# Mutating a helical minibinder against a putative sporulation phosphotransferase

The target, putative sporulation initiation phosphotransferase F from Nitrospiraceae: MKILVVDDEHLVRWFLERSLRKNGHEVITAHNVEDAAAKLNSENIDILFIDLRMPGKNGNDLIGKVDVRGKKPKVIVCSAFVTADREEELRQQGVCIIKKPFMLDEVNDAVEICKQKNDPFSTANSK

The starting design, a 65-residue minibinder: SRLERRLRENMRRMMELYLQFMRVKLGSGHSAAGRREMASIERQFLQVLRADDPAEEAYRRAAAQ

Co-folded model of the target and the binder:
Amino acid sequence: MKILVVDDEHLVRWFLERSLRKNGHEVITAHNVEDAAAKLNSENIDILFIDLRMPGKNGNDLIGKVDVRGKKPKVIVCSAFVTADREEELRQQGVCIIKKPFMLDEVNDAVEICKQKNDPFSTANSK
Amino acid sequence: SRLERRLRENMRRMMELYLQFMRVKLGSGHSAAGRREMASIERQFLQVLRADDPAEEAYRRAAAQ
């Protein structure tokens, strides 16, 4: 699959890119919301991996706009802090969440779970 | 294989450096000392990444044939 990774830290983008590429994914990266929006408009992205807490523009705005071209990538939010209210809101939008710092297996699991899930009907309370 | 083991070890090392980086960033990443430590961890990560690139290329080439 083609995955867009959005994070302002070089090391985080490098780690995610290498982890995902070793599992056979095509990975492109963006260092901020503007860069990510441009790539979403020009590329067919299957999964968006995005950090909500970046300097400057808020990643939450991008999540609300991922469907601009009539394409809906599956979204994985990657953040060090997510409130319970925000987590529930994201779940209701069909958005997957992993918390930083994460382990290698958590990244791979999130991709597998999220790619099978893109249905707001899907419940998040099973196991 | 020895090449597969090297690739796994490189990935483990990169994960360890990522975890160290995030610990510093979340704890003291706004301070000058914290930023210096983050830069040092980034340099170490890049060294591992550069070593991993040719190992991965060799592995892909072997797997294709």

The site centred on a hydrophobic helical face of the target, formed by L11, W14 and F15, and on the neighbouring stretch from K100 to L104, mostly loop. Target E9 lay at one end, with the basic R18, R21 and K22 at the other. The binder laid two helices over this surface, the first contributing M11, M14, M15, Y18, L19, F21, M22 and K25, and the second F45, L46, L49 and several acidic residues.

All structures and binding effects here are model predictions, and experiments might show something different. Each round mutated the incumbent, meaning the best design so far.

## Round 1: L7G and K25V

L7G with K25V, both in the first helix, was predicted to be severely damaging. The mutant could not be placed reliably on the target. Binder L7 had only grazed target K22, whereas K25 had formed a salt bridge with target E9. Valine cannot make that bridge and glycine tends to destabilize helices, so either could have contributed.

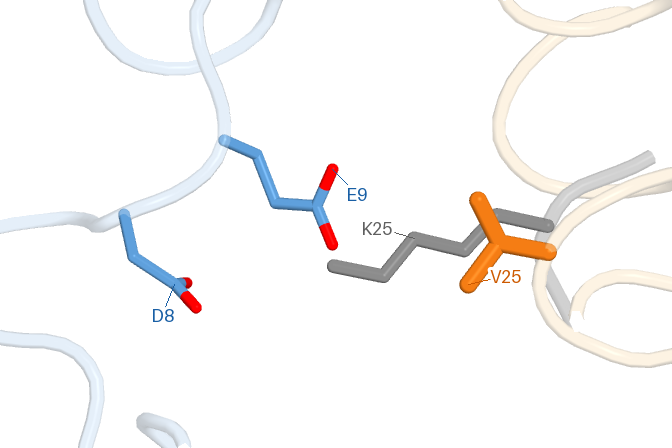
K25V near target D8 and E9, with the old side chain gray, the new one orange and target residues blue. Here and below, any dashes link polar atoms that lie close in one sampled model; some don't hold up in repeat predictions, and the text doesn't count them.

## Round 2: M15Q

M15Q came out ahead in the prediction and became the incumbent. The methionine, in the first helix, had rested against target F15, M103 and L104. Glutamine stayed against F15 and M103 and added hydrogen bonds to the backbone of target F102 and L104. An amide of similar reach probably suited this spot because it could satisfy exposed backbone groups while still covering the hydrophobic surface.

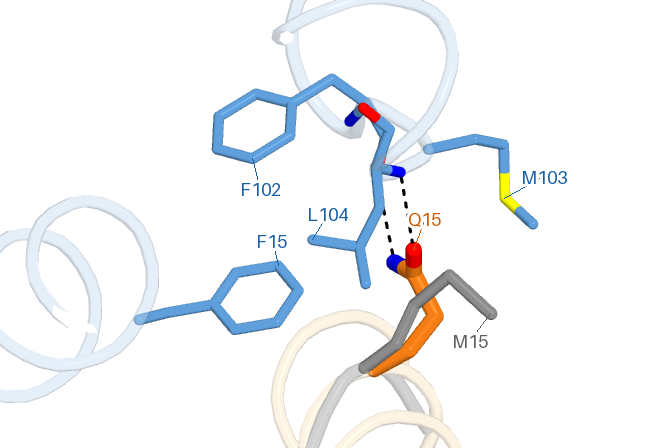
M15Q with target F15, F102, M103 and L104.

## Round 3: M11Y and F45W

The modelled interface deteriorated with M11Y and F45W. Tyrosine kept the methionine's contacts with target K22 and L104 but lost S19. In the second helix, tryptophan met target L11, W14 and F15, just as phenylalanine had. Binder M14 also came away from target F15. Extra bulk may have disturbed the fit, though neither mutation was isolated.

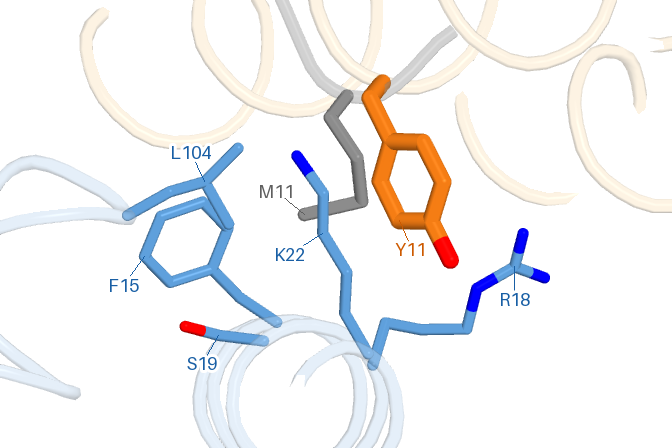
M11Y among target F15, R18, S19, K22 and L104.

## Round 4: E37R

E37R was predicted to be tolerated, without a gain, and the incumbent stood. Neither glutamate nor arginine at this second-helix position made lasting contact with the target, which may be why reversing the charge mattered so little.

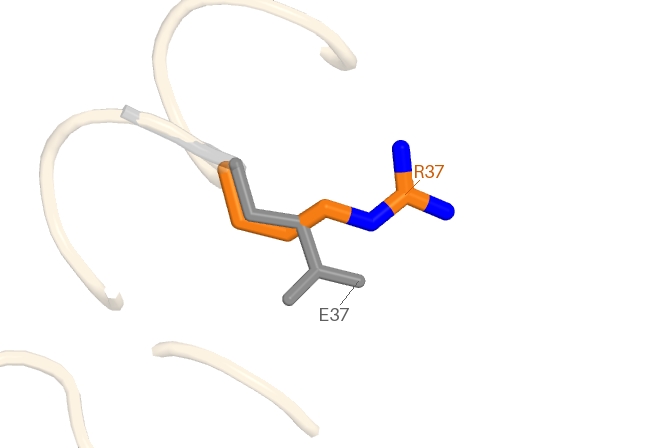
E37R, with no target residue near enough to draw.

## Round 5: M11Q

M11Q left predicted binding about the same and was not kept. Methionine had touched target S19, K22 and L104; glutamine retained L104 and hydrogen-bonded to K22. The polar interaction may have roughly repaid the lost packing.

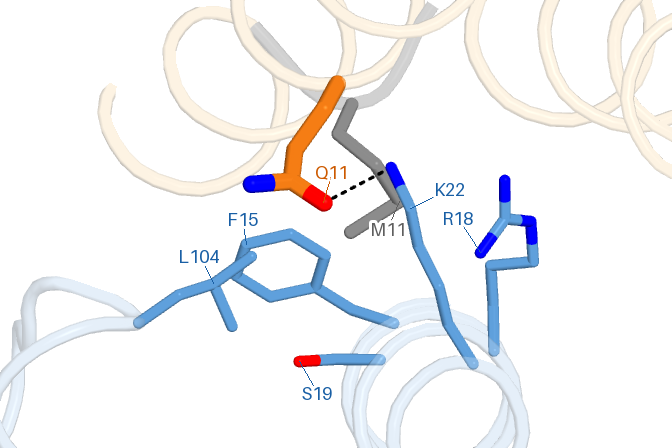
M11Q beside target F15, R18, S19, K22 and L104.

## Round 6: F21K and D53W

Together, F21K and D53W made a far poorer predicted binder. Binder F21 had lain against target E9 and L11, and lysine kept L11 while forming a salt bridge with E9. In the second helix, tryptophan gave up D53's salt bridge to target R18 and found no stable partner. The new ion pair apparently could not offset losing both the ring and the old bridge.

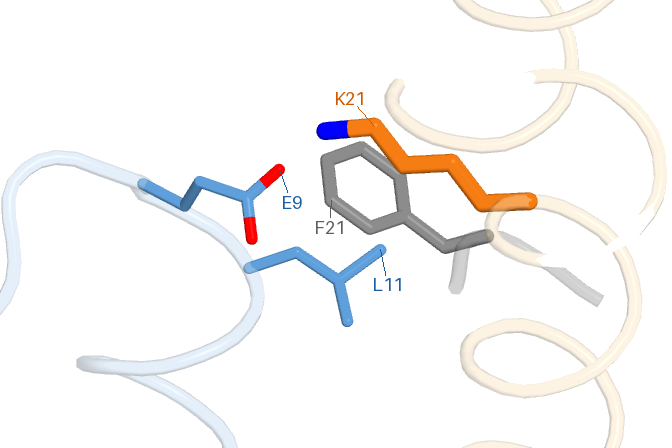
F21K next to target E9 and L11.

## Round 7: M11I and E42Y

M11I plus E42Y came out far behind in the prediction. Isoleucine preserved the contacts with target S19, K22 and L104. Tyrosine, on the second helix, pressed against target H10, L11 and W14, which glutamate had only brushed, while binder K25 lost its packing against target E9. The ring may have displaced this end of the interface, but its effect could not be separated from that of the branched isoleucine.

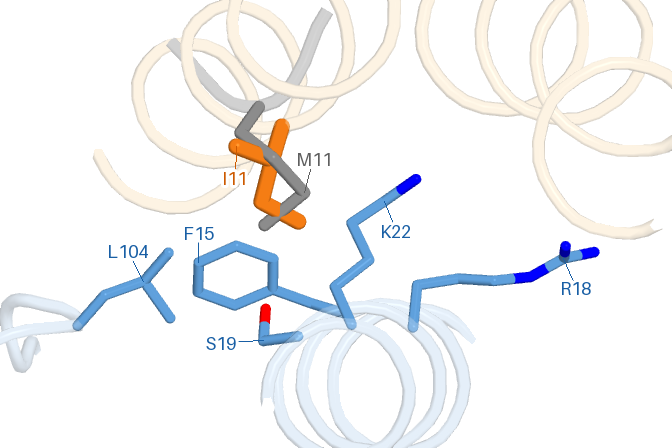
M11I with target F15, R18, S19, K22 and L104.

## Round 8: M22Q

M22Q was predicted to diminish binding. Methionine had reached from the first helix across target K100 and P101, and glutamine touched only P101. Unlike the same substitution at binder position 15, it gained no hydrogen bond, so it probably gave up nonpolar contact for nothing in return.

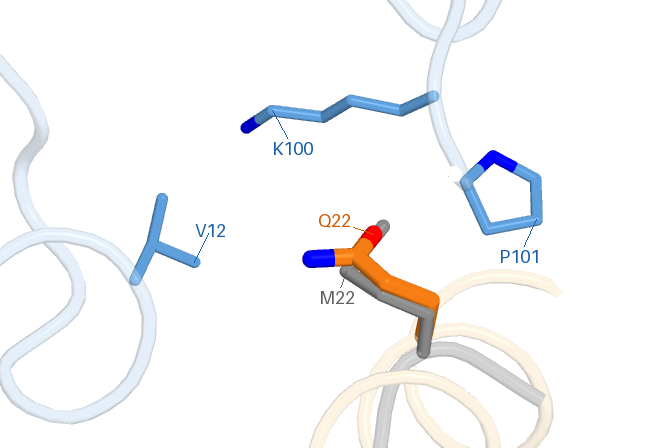
M22Q near target V12, K100 and P101.

## Round 9: I41M and F45W

With I41M and F45W, the modelled interface deteriorated sharply. Binder I41 had sat at the fringe of target L11, and F45 against L11, W14 and F15, but the mutant had no dependable binding arrangement to compare. Crowding between residues one helical turn apart is plausible, and F45W had also been part of the setback in round 3.

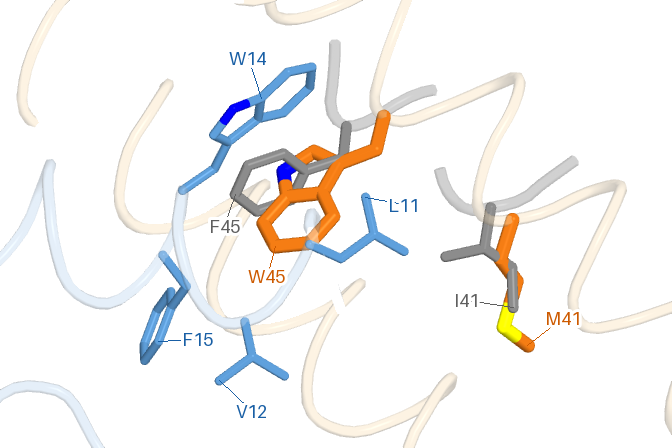
F45W and I41M with target L11, V12, W14 and F15.

## Round 10: E37R and A55V

E37R with A55V was predicted to be advantageous, and both were carried forward. Neither second-helix position engaged the target steadily before or after, although binder D52 gained a salt bridge to target K22. Since E37R alone had been neutral, the gain seemed to need A55V, by itself or in combination. Direct contacts did not explain it.

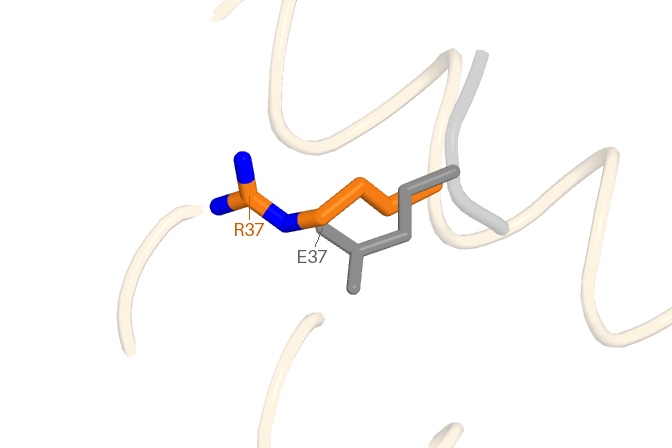
E37R, shown without target residues because none lies close enough.

## Round 11: F21Y

F21Y came out about level in the prediction, leaving the incumbent in place. Tyrosine preserved the ring's contacts with target E9 and L11 and added a hydrogen bond to E9. The ring was probably what mattered, since a hydrogen bond that competes with water often adds little.

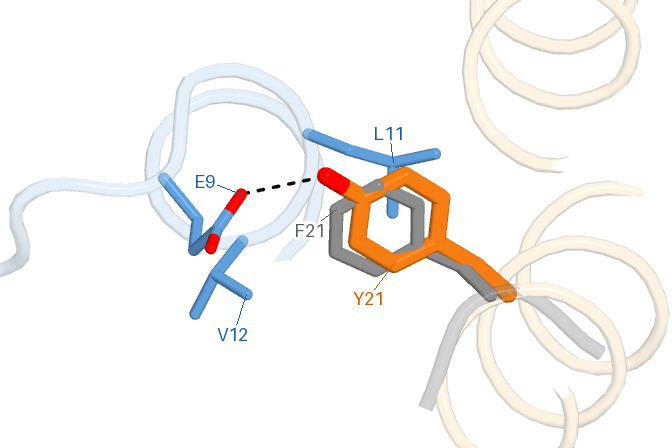
F21Y beside target E9, L11 and V12.

## Round 12: M14L

M14L gave a poorer predicted binder. Methionine, in the first helix, had leaned on target F15 and R18, whereas leucine scarcely reached either. Binder Q15 also lost its hydrogen bond to the backbone of target F102. In this background, the shorter, branched side chain may have changed how the helix sat.

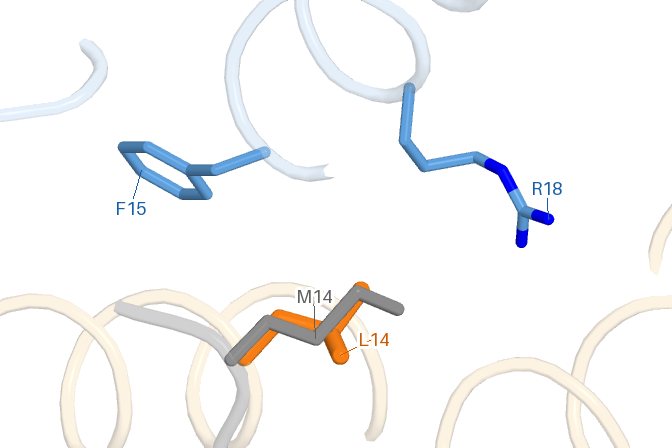
M14L with target F15 and R18.

## Round 13: M14L and P54R

M14L combined with P54R was predicted to boost binding, and the pair entered the incumbent. This time leucine held on to target F15, though not R18, which binder M11 picked up. Binder Q15 kept its backbone hydrogen bonds.

Position 54, in the second helix, made no lasting target contact as either proline or arginine, yet P54R was the only difference from round 12. Proline constrains the backbone and lacks an amide hydrogen, so replacing it may have let the helices settle around the leucine. P54R was not tested alone.

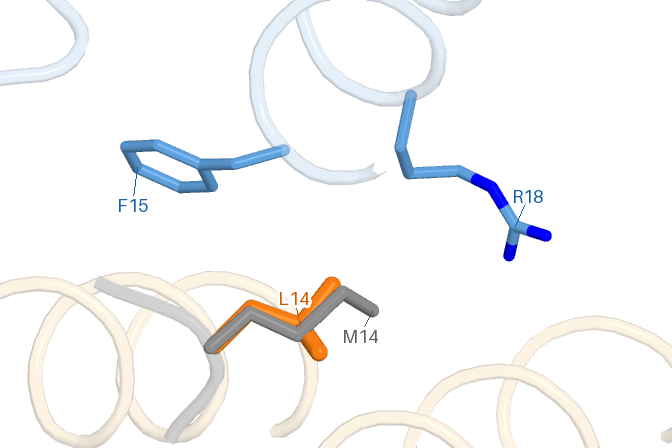
M14L alongside target F15 and R18.

## Round 14: F21H and F45A

The design carrying F21H and F45A fell behind in the prediction. Histidine kept target L11 but lost E9, and alanine kept target W14 but lost L11 and F15. Binder Y18 also slipped off target L11. Both mutations reduced the hydrophobic cover over the target helix, a likely cost that could not be divided between them.

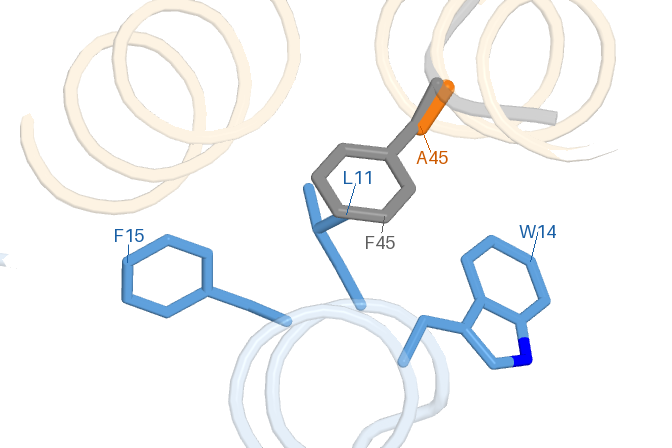
F45A opposite target L11, W14 and F15.

## Round 15: K25V and F45A

K25V with F45A was predicted to diminish binding greatly. Valine lost the lysine's salt bridge to target E9 and made no steady contact, while alanine touched target L11 and W14 but no longer F15. Any relief from removing a positive charge near target K100 was apparently outweighed by these losses.

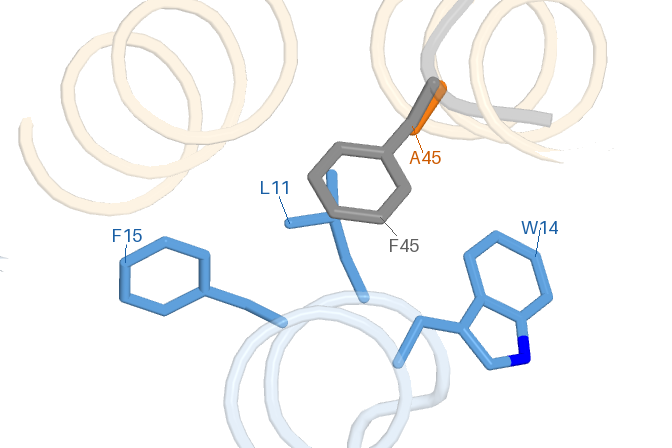
F45A with target L11, W14 and F15.

## Round 16: F21K

On its own, F21K was predicted to be highly damaging. Lysine still touched target E9 and L11 and added a salt bridge to E9, but binder Q15 lost its bond to the target F102 backbone, and binder M22 left target K100. Given that tyrosine had been tolerated, the position seemed to need a broad aromatic surface more than a complementary charge.

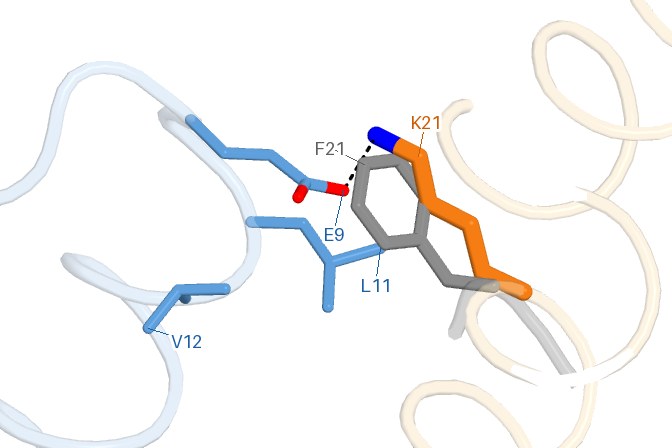
F21K near target E9, L11 and V12.

## Round 17: M38H and D53M

M38H and D53M, both in the second helix, produced a much poorer predicted binder. Histidine lost the methionine's faint contact with target E9. At position 53, the salt bridge to target R18 dwindled to a glancing touch, and binder E56 switched to R18 from target R21 and K22. Disruption of this charge network is a plausible cause, echoing round 6, although D53 was never mutated alone.

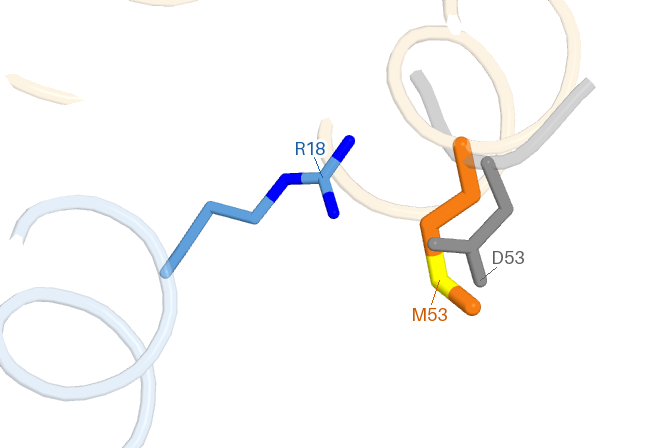
D53M beside target R18.

## Round 18: M11F and E42Y

After M11F and E42Y, the modelled interface deteriorated severely. Binder residue 11 moved from target R18, S19 and K22 to W14 and F15. Tyrosine kept contact with target L11, removed a negative charge near E9 and hydrogen-bonded to H10. However, binder L14 lost target F15, and binder Q15 lost its bonds to the target backbone. The new rings may have made their contacts at the expense of more valuable ones.

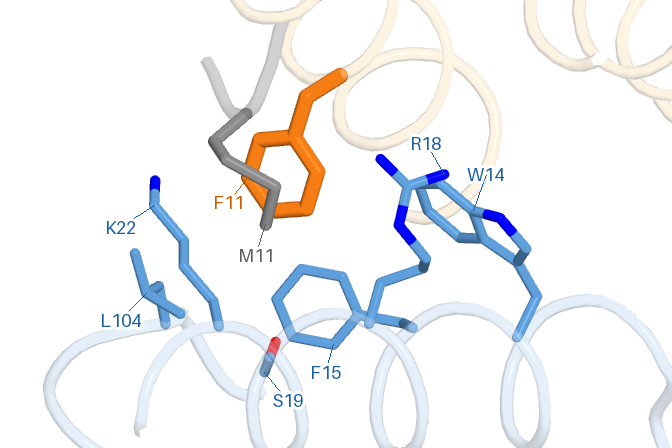
M11F among target W14, F15, R18, S19, K22 and L104.

## The resulting design

The overall best was the incumbent from round 13, carrying M14L, M15Q, E37R, P54R and A55V. It was a far better predicted binder than the start, with a confidently modelled interface.

Its sequence: SRLERRLRENMRRLQELYLQFMRVKLGSGHSAAGRRRMASIERQFLQVLRADDRVEEAYRRAAAQ

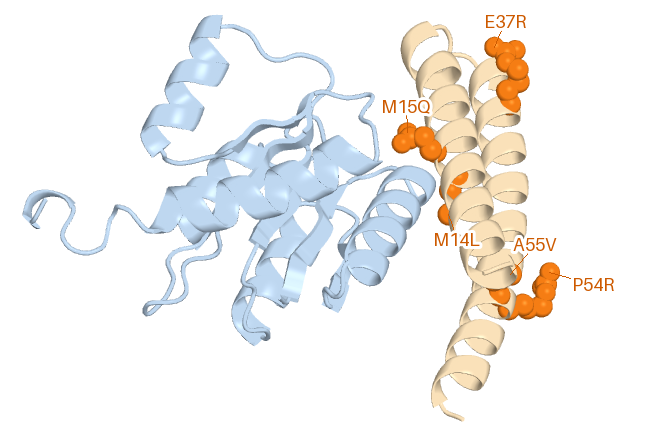
The whole final complex, with the target pale blue, the binder pale orange and side chains that differ from the start as orange spheres.

## What this target wants from a binder

The predictions favored hydrophobic cover over target L11, W14 and F15, supplied by phenylalanine or tyrosine at binder position 21 and phenylalanine at 45. Binder Y18, L46 and L49 shared that surface but were never varied. Along the target loop, they favored glutamine at binder position 15, bonding to the backbone of F102 and L104, and methionine at 22 against target K100 and P101.

At the charged edges, the favored designs kept binder K25 opposite target E9, and binder D52, D53 and E56 opposite target R18, R21 and K22. Binder position 11 accepted flexible methionine or glutamine. Positions off the interface also mattered: A55V helped alongside E37R, and leucine at 14 was favored only with P54R.

The clearest changes to avoid, on these predictions, were lysine at binder position 21 and glutamine at 22. Designs that removed K25 or D53, resized F45, put tyrosine at 42, or put an aromatic or branched residue at 11 also fell behind, though always as paired mutations. A new contact was generally a poor trade when it came with the loss of existing packing or backbone hydrogen bonds.